Designing a minibinder against a BlaI/MecI/CopY family transcriptional regulator

The target is a bacterial transcriptional regulator of the BlaI/MecI/CopY family.

Target sequence: MKSIKSKLSDTEFEVMKVVWENTPPITSAIVMEQLGNDKHWKIATVLTLLQRLVNKGFLRTEKFSKERLYYPIVDRDEYLTLETKKFIKEYHNNSLKSFMDLLFMAGSISSKEIEELDELIKNRKDWSD

Starting binder: MLADEDRRFLEKYFGGESAAEALMEVFELFTGEEPSEEAYEEFERVLRDYKEAFERRRRRRRR

Predicted starting complex, target first:
């Protein structure tokens, strides 16, 4: 099995979101319906993107009858775990505190959302005891 | 620039969630499926630092 080493482009991530939000198998028709038509893509664009995702190890593919079926190899949480750890390592010297400080000081999070965070943490800690 | 990259990261991967829920998910993904007691203590310290900064800004506006 090939290791998943490549980062998804924005467009490739959007395709993978469609894949992750639907029950396998995935077809190019589903991707056209849920993403490609809104983007005014041709079917050839969708097929190219799906093949790139196969080559990168995010999908496997098989032919059944006259249809090509795609199955996710990497799930959403697995991919996001890798990307989150890479991001914090690369931009925050592996420090969650540094990441949080910059978001708060940049005004990205409101005082209401901080109160919501307090409740989320309390609930998670109560479950942990 | 770092603040812009952080915002883009959250918007790209966690758009559609509240910022609180997105940060909670980032925390859990970064620290692992079951964050340690030490990780939660660090998270709480970060929140305390921000609450203090927010209160200082409120006091300055009410002069």
């Amino acid at each position: 099995m090939k290791s998943i080493k490549s980062k998804l482009s924005d467009t490739e991530f959007e395709v993978m979101k469609v894949v992750w939000e639907n029950t396998p198998p995935i077809t190019s028709a589903i991707v056209m319906e849920q993403l490609g038509n809104d983007k005014h893509w041709k079917i050839a664009t969708v097929l190219t993107l799906l093949q790139r995702l196969v080559n990168k190890g995010f999908l496997r593919t098989e032919k059944f009858s006259k249809e090509r079926l795609y199955y996710p190899i990497v799930d959403r949480d697995e991919y996001l775990t890798l990307e989150t750890k890479k991001f914090i390592k690369e931009y925050h010297n592996n420090s969650l505190k540094s990441f949080m400080d910059l978001l708060f000081m940049a005004g990205s999070i409101s005082s209401k959302e901080i109160e919501e965070l307090d409740e989320l943490i309390k609930n998670r800690k109560d479950w942990s005891d | 620039m770092l603040a812009d990259e952080d915002r883009r990261f959250l918007e790209k991967y966690f758009g559609g969630e509240s910022a609180a829920e997105a940060l909670m998910e980032v925390f859990e993904l970064f620290t692992g499926e079951e964050p340690s007691e030490e990780a939660y203590e660090e998270f709480e310290r970060v929140l305390r630092d921000y609450k203090e900064a927010f209160e200082r800004r409120r006091r300055r506006r009410r002069r």

Every structure described here, and every gain, loss or lack of change, is a computational estimate rather than a measurement.

Trial 1 makes L2R+E21M+L29E+L47F in the starting binder. Leu2 touches target Leu102, and Glu21 grazes target Leu120. Leu29, in helix 2, rests on target Leu80, Thr81 and Thr84, while Leu47, in helix 3, meets target Phe104, Ile114 and Leu117. The variant ranks far worse, with no reliable binding arrangement. Charging two nonpolar contacts and enlarging a third could each contribute.

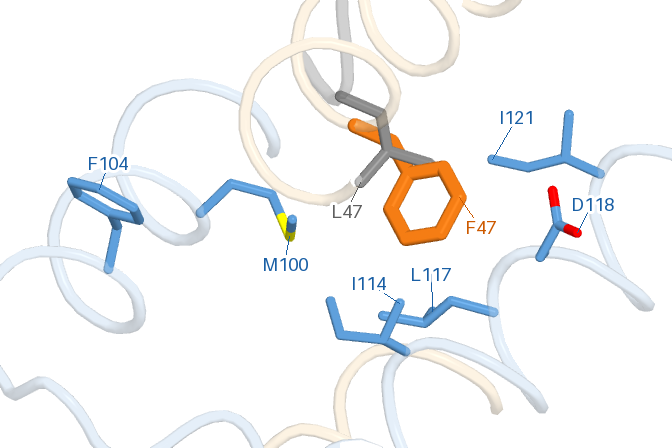
L47F near target Phe104, Ile114 and Leu117, with the old side chain gray, the new one orange and target residues blue. Here and below, any dashes link polar atoms that lie close in one sampled model; the discussion ignores those that don't recur across predictions.

Trial 2 applies L23Y+E28Y+F30L+Y40F. In helix 2, Leu23 contacts target Phe99, Ile109 and Leu117, Glu28 forms a salt bridge with target Arg124, and Phe30 touches target Lys85, Ile88, Asn94 and Leu96. Tyr40 lies against target Ile121, Arg124 and Lys125. Predicted binding is much weaker, and the binder's placement becomes uncertain. Tyrosine may be too bulky at position 23, and Y28 cannot keep the charge pair.

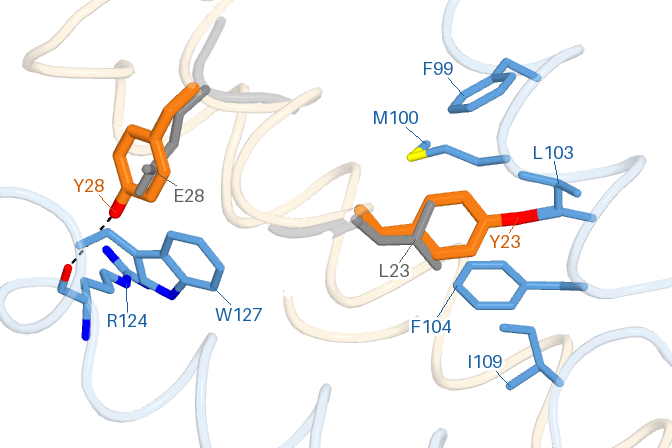
L23Y and E28Y with target Phe99, Ile109 and Arg124.

Trial 3 combines L10T+Y13E+L23T+E28Q. In helix 1, Leu10 touches target Phe99 and Leu103, and Tyr13 sits among target Phe13, Tyr79, Leu80 and Glu83, hydrogen bonding to the last. Leu23 and Glu28 hold their nonpolar patch and salt bridge. The set is predicted to be very harmful, and no dependable complex emerges. It probably strips away too much hydrophobic surface, while putting an acid beside target Glu83.

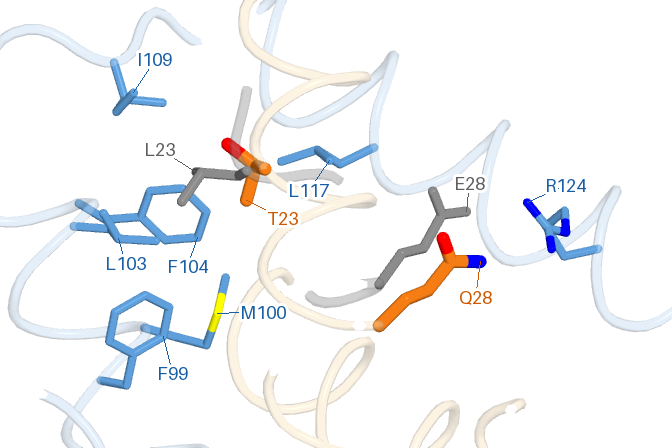
L23T and E28Q with target Phe99, Leu117 and Arg124.

Trial 4 introduces E5R+M24R+V46A+L47V. Glu5 brushes target Phe87 and Tyr91, Met24 contacts target Leu120 and Ile121, Val46 meets target Lys97 and Met100, and Leu47 occupies the patch around target Leu117. This design ranks better and becomes the current lead. Arg5 now lies against both aromatic rings, and Arg24 against target Leu120 and Trp127. Ala46 keeps target Met100, and Val47 touches target Leu117 and Ile121. Arginine's long chain and flat tip suit aromatic surfaces, which may offset the loss of Glu28's salt bridge, though no mutation is tested alone.

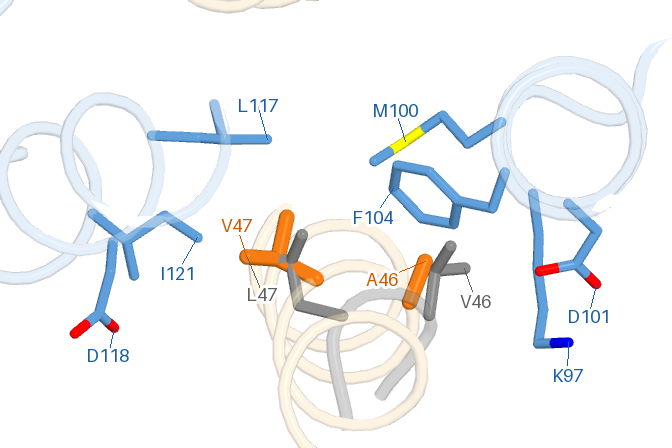
L47V and V46A with target Met100, Leu117 and Ile121.

Trial 5 tests R5G+F27A+E33I+F54Y. Arg5 has its two aromatic partners, Phe27 touches target Leu96 and Trp127, the loop residue Glu33 just reaches target Asp129, and Phe54 meets target Ser111 and Ile114. Predicted binding is weaker. The binder shifts, with Gly5 and Ala27 making only faint contact, Ile33 meeting target Asp77, and Tyr54 retaining only target Ser111. Removing two large side chains is a likely cost.

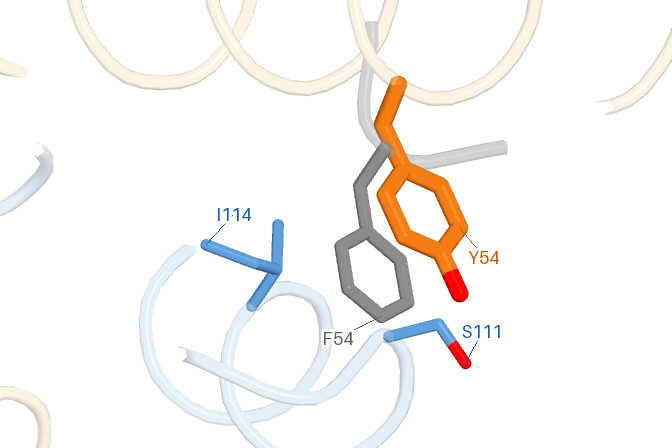
F54Y beside target Ser111 and Ile114.

Trial 6 pairs F9I+V47P. Phe9, in helix 1, rests on target Thr84, Phe87 and Phe99, and Val47 on target Leu117 and Ile121. The pair ranks far worse and yields no trustworthy pose. Proline lacks the backbone hydrogen a helix needs and may distort helix 3, while isoleucine gives up an aromatic contact.

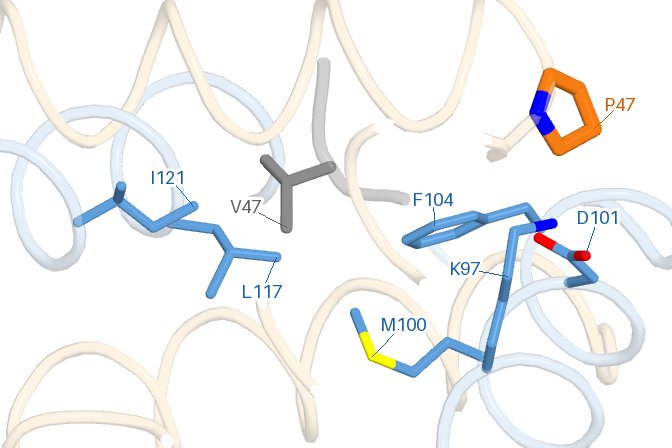
V47P overlaid on the lead's pose, near target Leu117 and Ile121.

Trial 7 makes F9D+E37R, changing the ring that meets target Phe87 and Phe99 and a helix 3 glutamate paired with target Arg124. Predicted binding is much weaker, with no settled position for the binder. Aspartate is a poor partner for aromatic rings, and Arg37 would face a like charge, so either could be responsible.

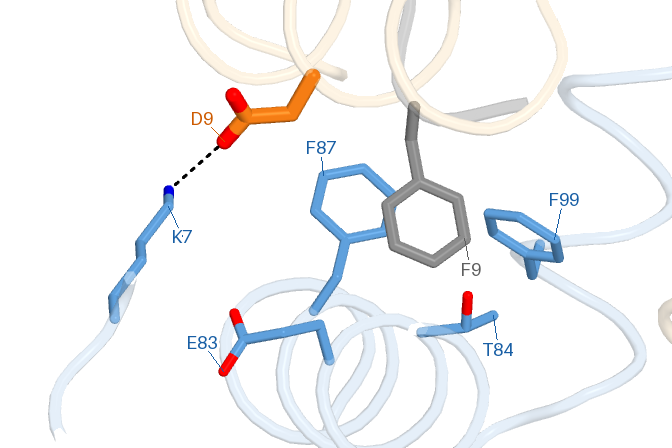
F9D with target Thr84, Phe87 and Phe99.

In trial 8 the mutations are F9W+E25A+F27L+E37V. Phe9 and Phe27 make their nonpolar contacts, while Glu25 and Glu37 form salt bridges with target Arg76 and Arg124, respectively. The combination is predicted to be very harmful, and the complex cannot be modelled with confidence. Both bridges are forfeited, and tryptophan may crowd its site. Position 9 may need phenylalanine's particular shape, although every replacement comes with other changes.

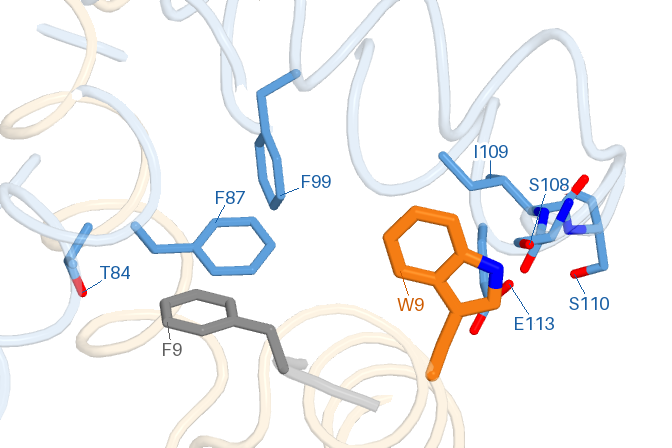
F9W overlaid on the lead's pose, near target Thr84, Phe87 and Phe99.

Trial 9 alters helix 3 with Y40F+E42Q+R45E+Y50M. Tyr40 touches target Arg124 and Trp127, Glu42 lies against target Lys97, Arg45 has no consistent partner, and Tyr50 contacts target Phe104 and Ile114. Predicted binding is stronger, making this the current lead. Gln42 hydrogen bonds to the backbone of target Leu96 and Lys97, and Glu45 reaches that lysine. Phe40 meets target Arg124 and Lys125, and Met50 keeps the tyrosine's partners. The gain plausibly comes from an amide that can donate hydrogen bonds and an acid near a positive charge. Y40F also appears in trial 2, so its presence alone does not decide the outcome.

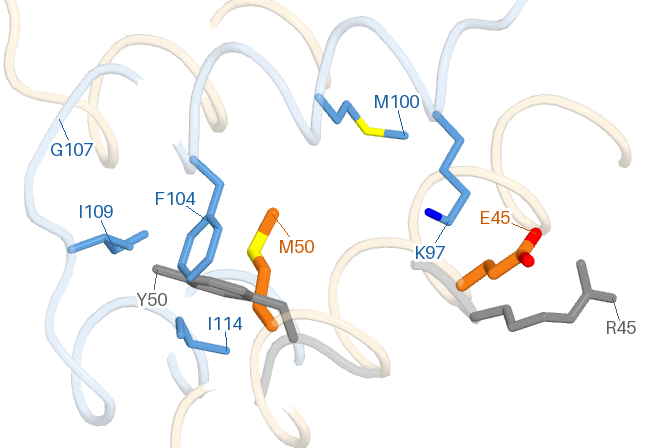
Y50M and R45E with target Lys97, Phe104 and Ile114.

Trial 10 tries D6G+E44L. Asp6 hydrogen bonds to target His92 and touches target Leu102, and Glu44 forms a salt bridge with target Lys125. The design ranks far worse, and its docking is unresolved. Both polar links are removed, and glycine may also loosen helix 1.

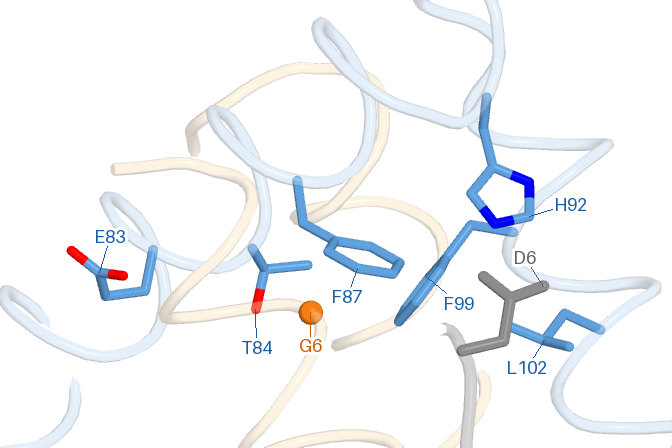
D6G overlaid on the lead's pose, near target Phe87, His92 and Leu102.

Trial 11 brings L29Y+A39Y+Q42K+K51N. Leu29 contacts target Asp77 and Leu80, Ala39 skims target Leu96, Gln42 holds the target backbone, and Lys51 pairs with target Glu115 and Asp118. These mutations are predicted to be very harmful. The binder moves, Tyr29 meets target Lys85, and the other three new residues find no lasting partner. Helix 3 seems to lose its polar anchors, and Lys42 may be repelled by target Lys97.

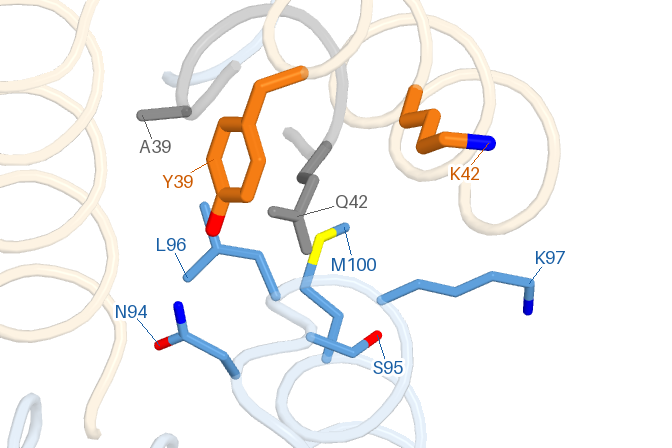
Q42K and A39Y near target Leu96 and Lys97.

Trial 12 applies R5I+D6H+Y13I+K51H. Arg5 touches target Tyr91, Asp6 bonds to target His92, and Lys51 holds its two salt bridges. Tyr13 contacts target Phe13, Tyr79, Leu80 and Glu83. Predicted binding is much weaker. In a shifted pose, Ile5 meets target Phe87, and His6 keeps the hydrogen bond while gaining nonpolar neighbors. Ile13, however, loses target Tyr79 and Glu83, and His51 trades the salt bridges for a hydrogen bond to target Asp118. These losses may outweigh the added contacts.

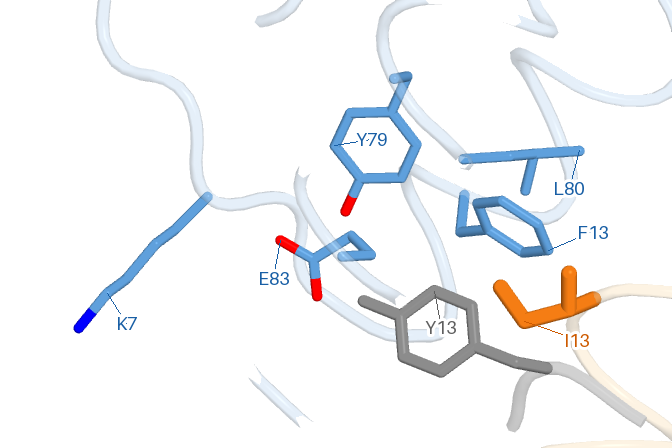
Y13I with target Phe13, Tyr79, Leu80 and Glu83.

Trial 13 consists of R5V+A19D. Arg5 leans on target Tyr91, and Ala19, at the start of helix 2, on target Gly107. The variant ranks worse. Val5 still reaches the tyrosine, but Asp19 only grazes target Leu103, Ser108 and Ile109, and Phe14 loses target Leu80. A charge with no complementary partner may sit poorly here, though the valine could share the blame.

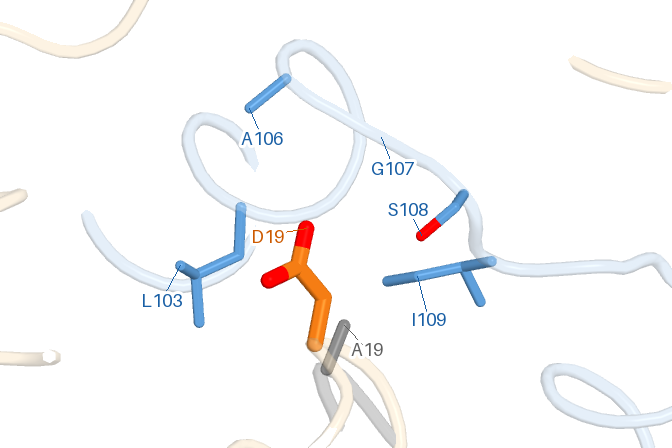
A19D near target Leu103, Gly107, Ser108 and Ile109.

Trial 14 makes Y13V+A22V+F30L+T31I. Tyr13 occupies its site by target Phe13, Ala22 touches target Leu103, and Phe30 spans target Thr84, Lys85, Ile88 and Leu96. Thr31 has a backbone hydrogen bond with target Arg124. The result ranks far worse. Val22 keeps its partner, but Val13 and Ile31 hardly reach the target, and Leu30 retains only target Lys85. The smaller side chains probably cannot fill the space of the two rings.

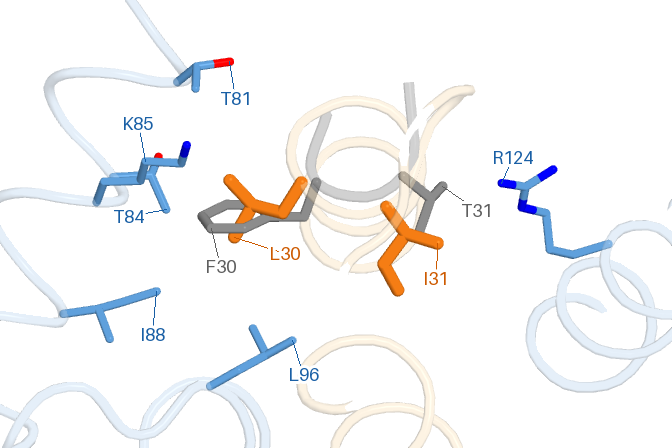
F30L and T31I with target Lys85, Ile88, Leu96 and Arg124.

Trial 15 pairs D6E+E44K, at the residues linked to target His92 and Lys125, respectively. The pair is predicted to be helpful and is carried into the current lead. Glu6 keeps the hydrogen bond and target Leu102, and adds target Phe87, Phe99 and Leu103. Lys44 gives up the salt bridge and lies against target Ile121, so that bridge appears dispensable. Glutamate's extra carbon may improve the fit, but His6 has the same partners in trial 12, so those contacts alone do not explain the gain.

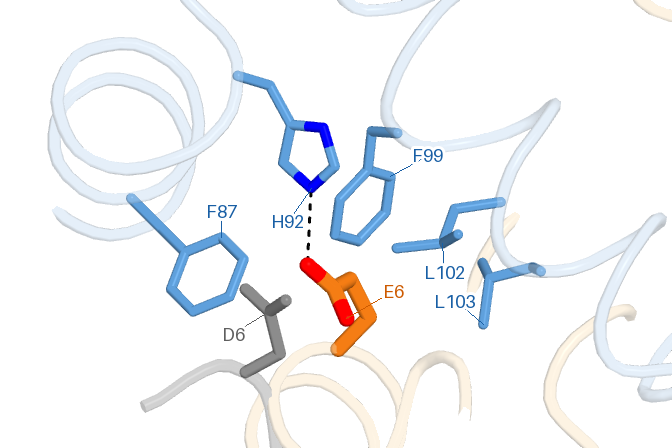
D6E with target Phe87, His92, Phe99, Leu102 and Leu103.

Trial 16 tests L10I+F14Y+L29Y+K44Y. Leu10 touches target Phe99 and Leu103, Phe14 target Leu80, Leu29 target Asp77 and Leu80, and Lys44 target Ile121. Predicted binding is much weaker. Most partners remain, Tyr14 adds a hydrogen bond to target Thr84, and Tyr29 bonds to target Asp77 while exchanging target Leu80 for Thr81. The contacts offer little explanation for so large a drop.

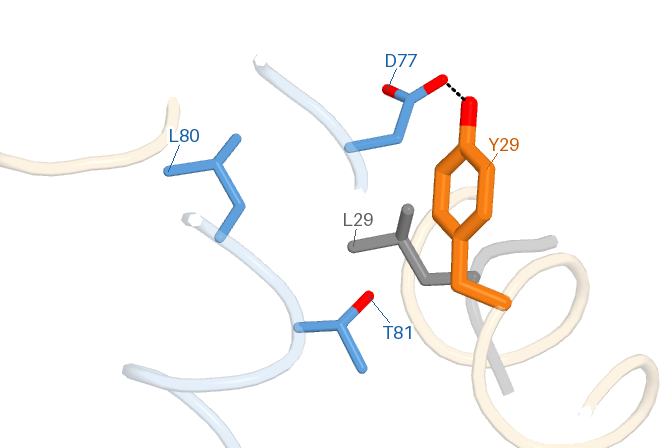
L29Y with target Asp77, Leu80 and Thr81.

Trial 17 combines K12F+E25D. Lys12 forms a salt bridge with target Asp10, and Glu25 with target Arg76. The variant ranks far worse and has no credible bound pose. Phenylalanine cannot replace the first charge pair, and aspartate may be too short for the second.

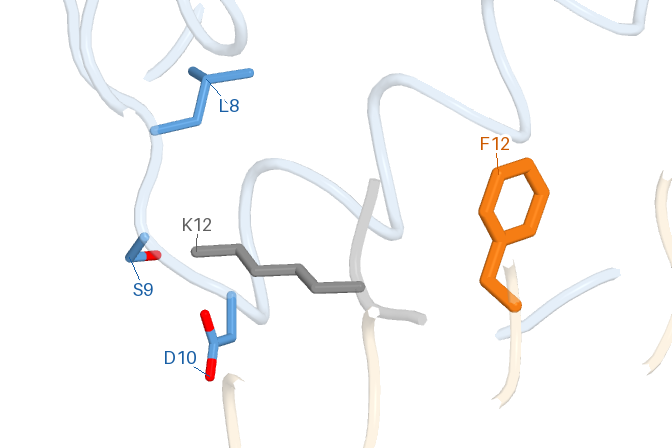
K12F overlaid on the lead's pose, near target Leu8, Ser9 and Asp10.

The best design is the lead from trial 15, which ranks far better than the start and has a confidently predicted interface. It carries E5R+D6E+M24R+Y40F+E42Q+E44K+R45E+V46A+L47V+Y50M.

Final binder: MLADRERRFLEKYFGGESAAEALREVFELFTGEEPSEEAFEQFKEAVRDMKEAFERRRRRRRR

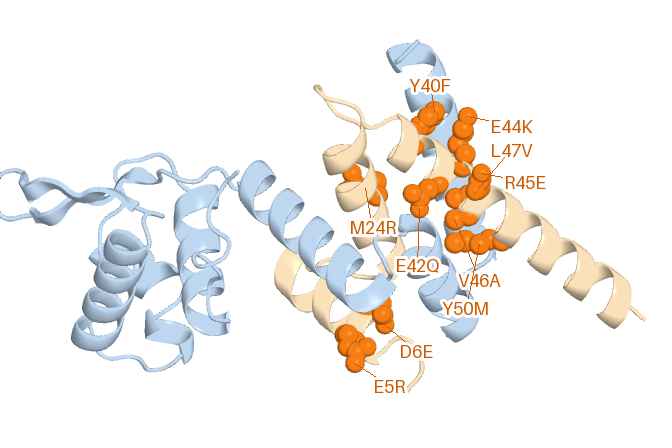
The final complex, with the target pale blue, the binder pale orange and side chains that differ from the start as orange spheres.

The predictions favor a broad hydrophobic contact from all three binder helices, though the evidence for each position comes from grouped mutations. Phe9 and Leu10 cover the region of target Phe87, Phe99 and Leu103, while the rings of Tyr13 and Phe30 fill sites by target Phe13 and Lys85. Leu23, Phe27, Phe43, a compact Val47 and a flexible Met50 cover the surface around target Met100, Phe104, Leu117 and Ile121.

Around this core, the predictions favor polar side chains with suitable reach: Arg5 against target Phe87 and Tyr91, Glu6 at target His92, and Gln42 at the backbone of target Leu96 and Lys97, with Glu45 nearby. Binder Lys12, Glu25, Glu28 and Lys51 supply opposite charges for target Asp10, Arg76, Arg124 and Asp118, respectively. They disfavor shrinking the aromatic anchors, placing acids against nonpolar patches, introducing tyrosine at 23 or 29, putting glycine or proline in the contacting helices, and removing several salt bridges at once.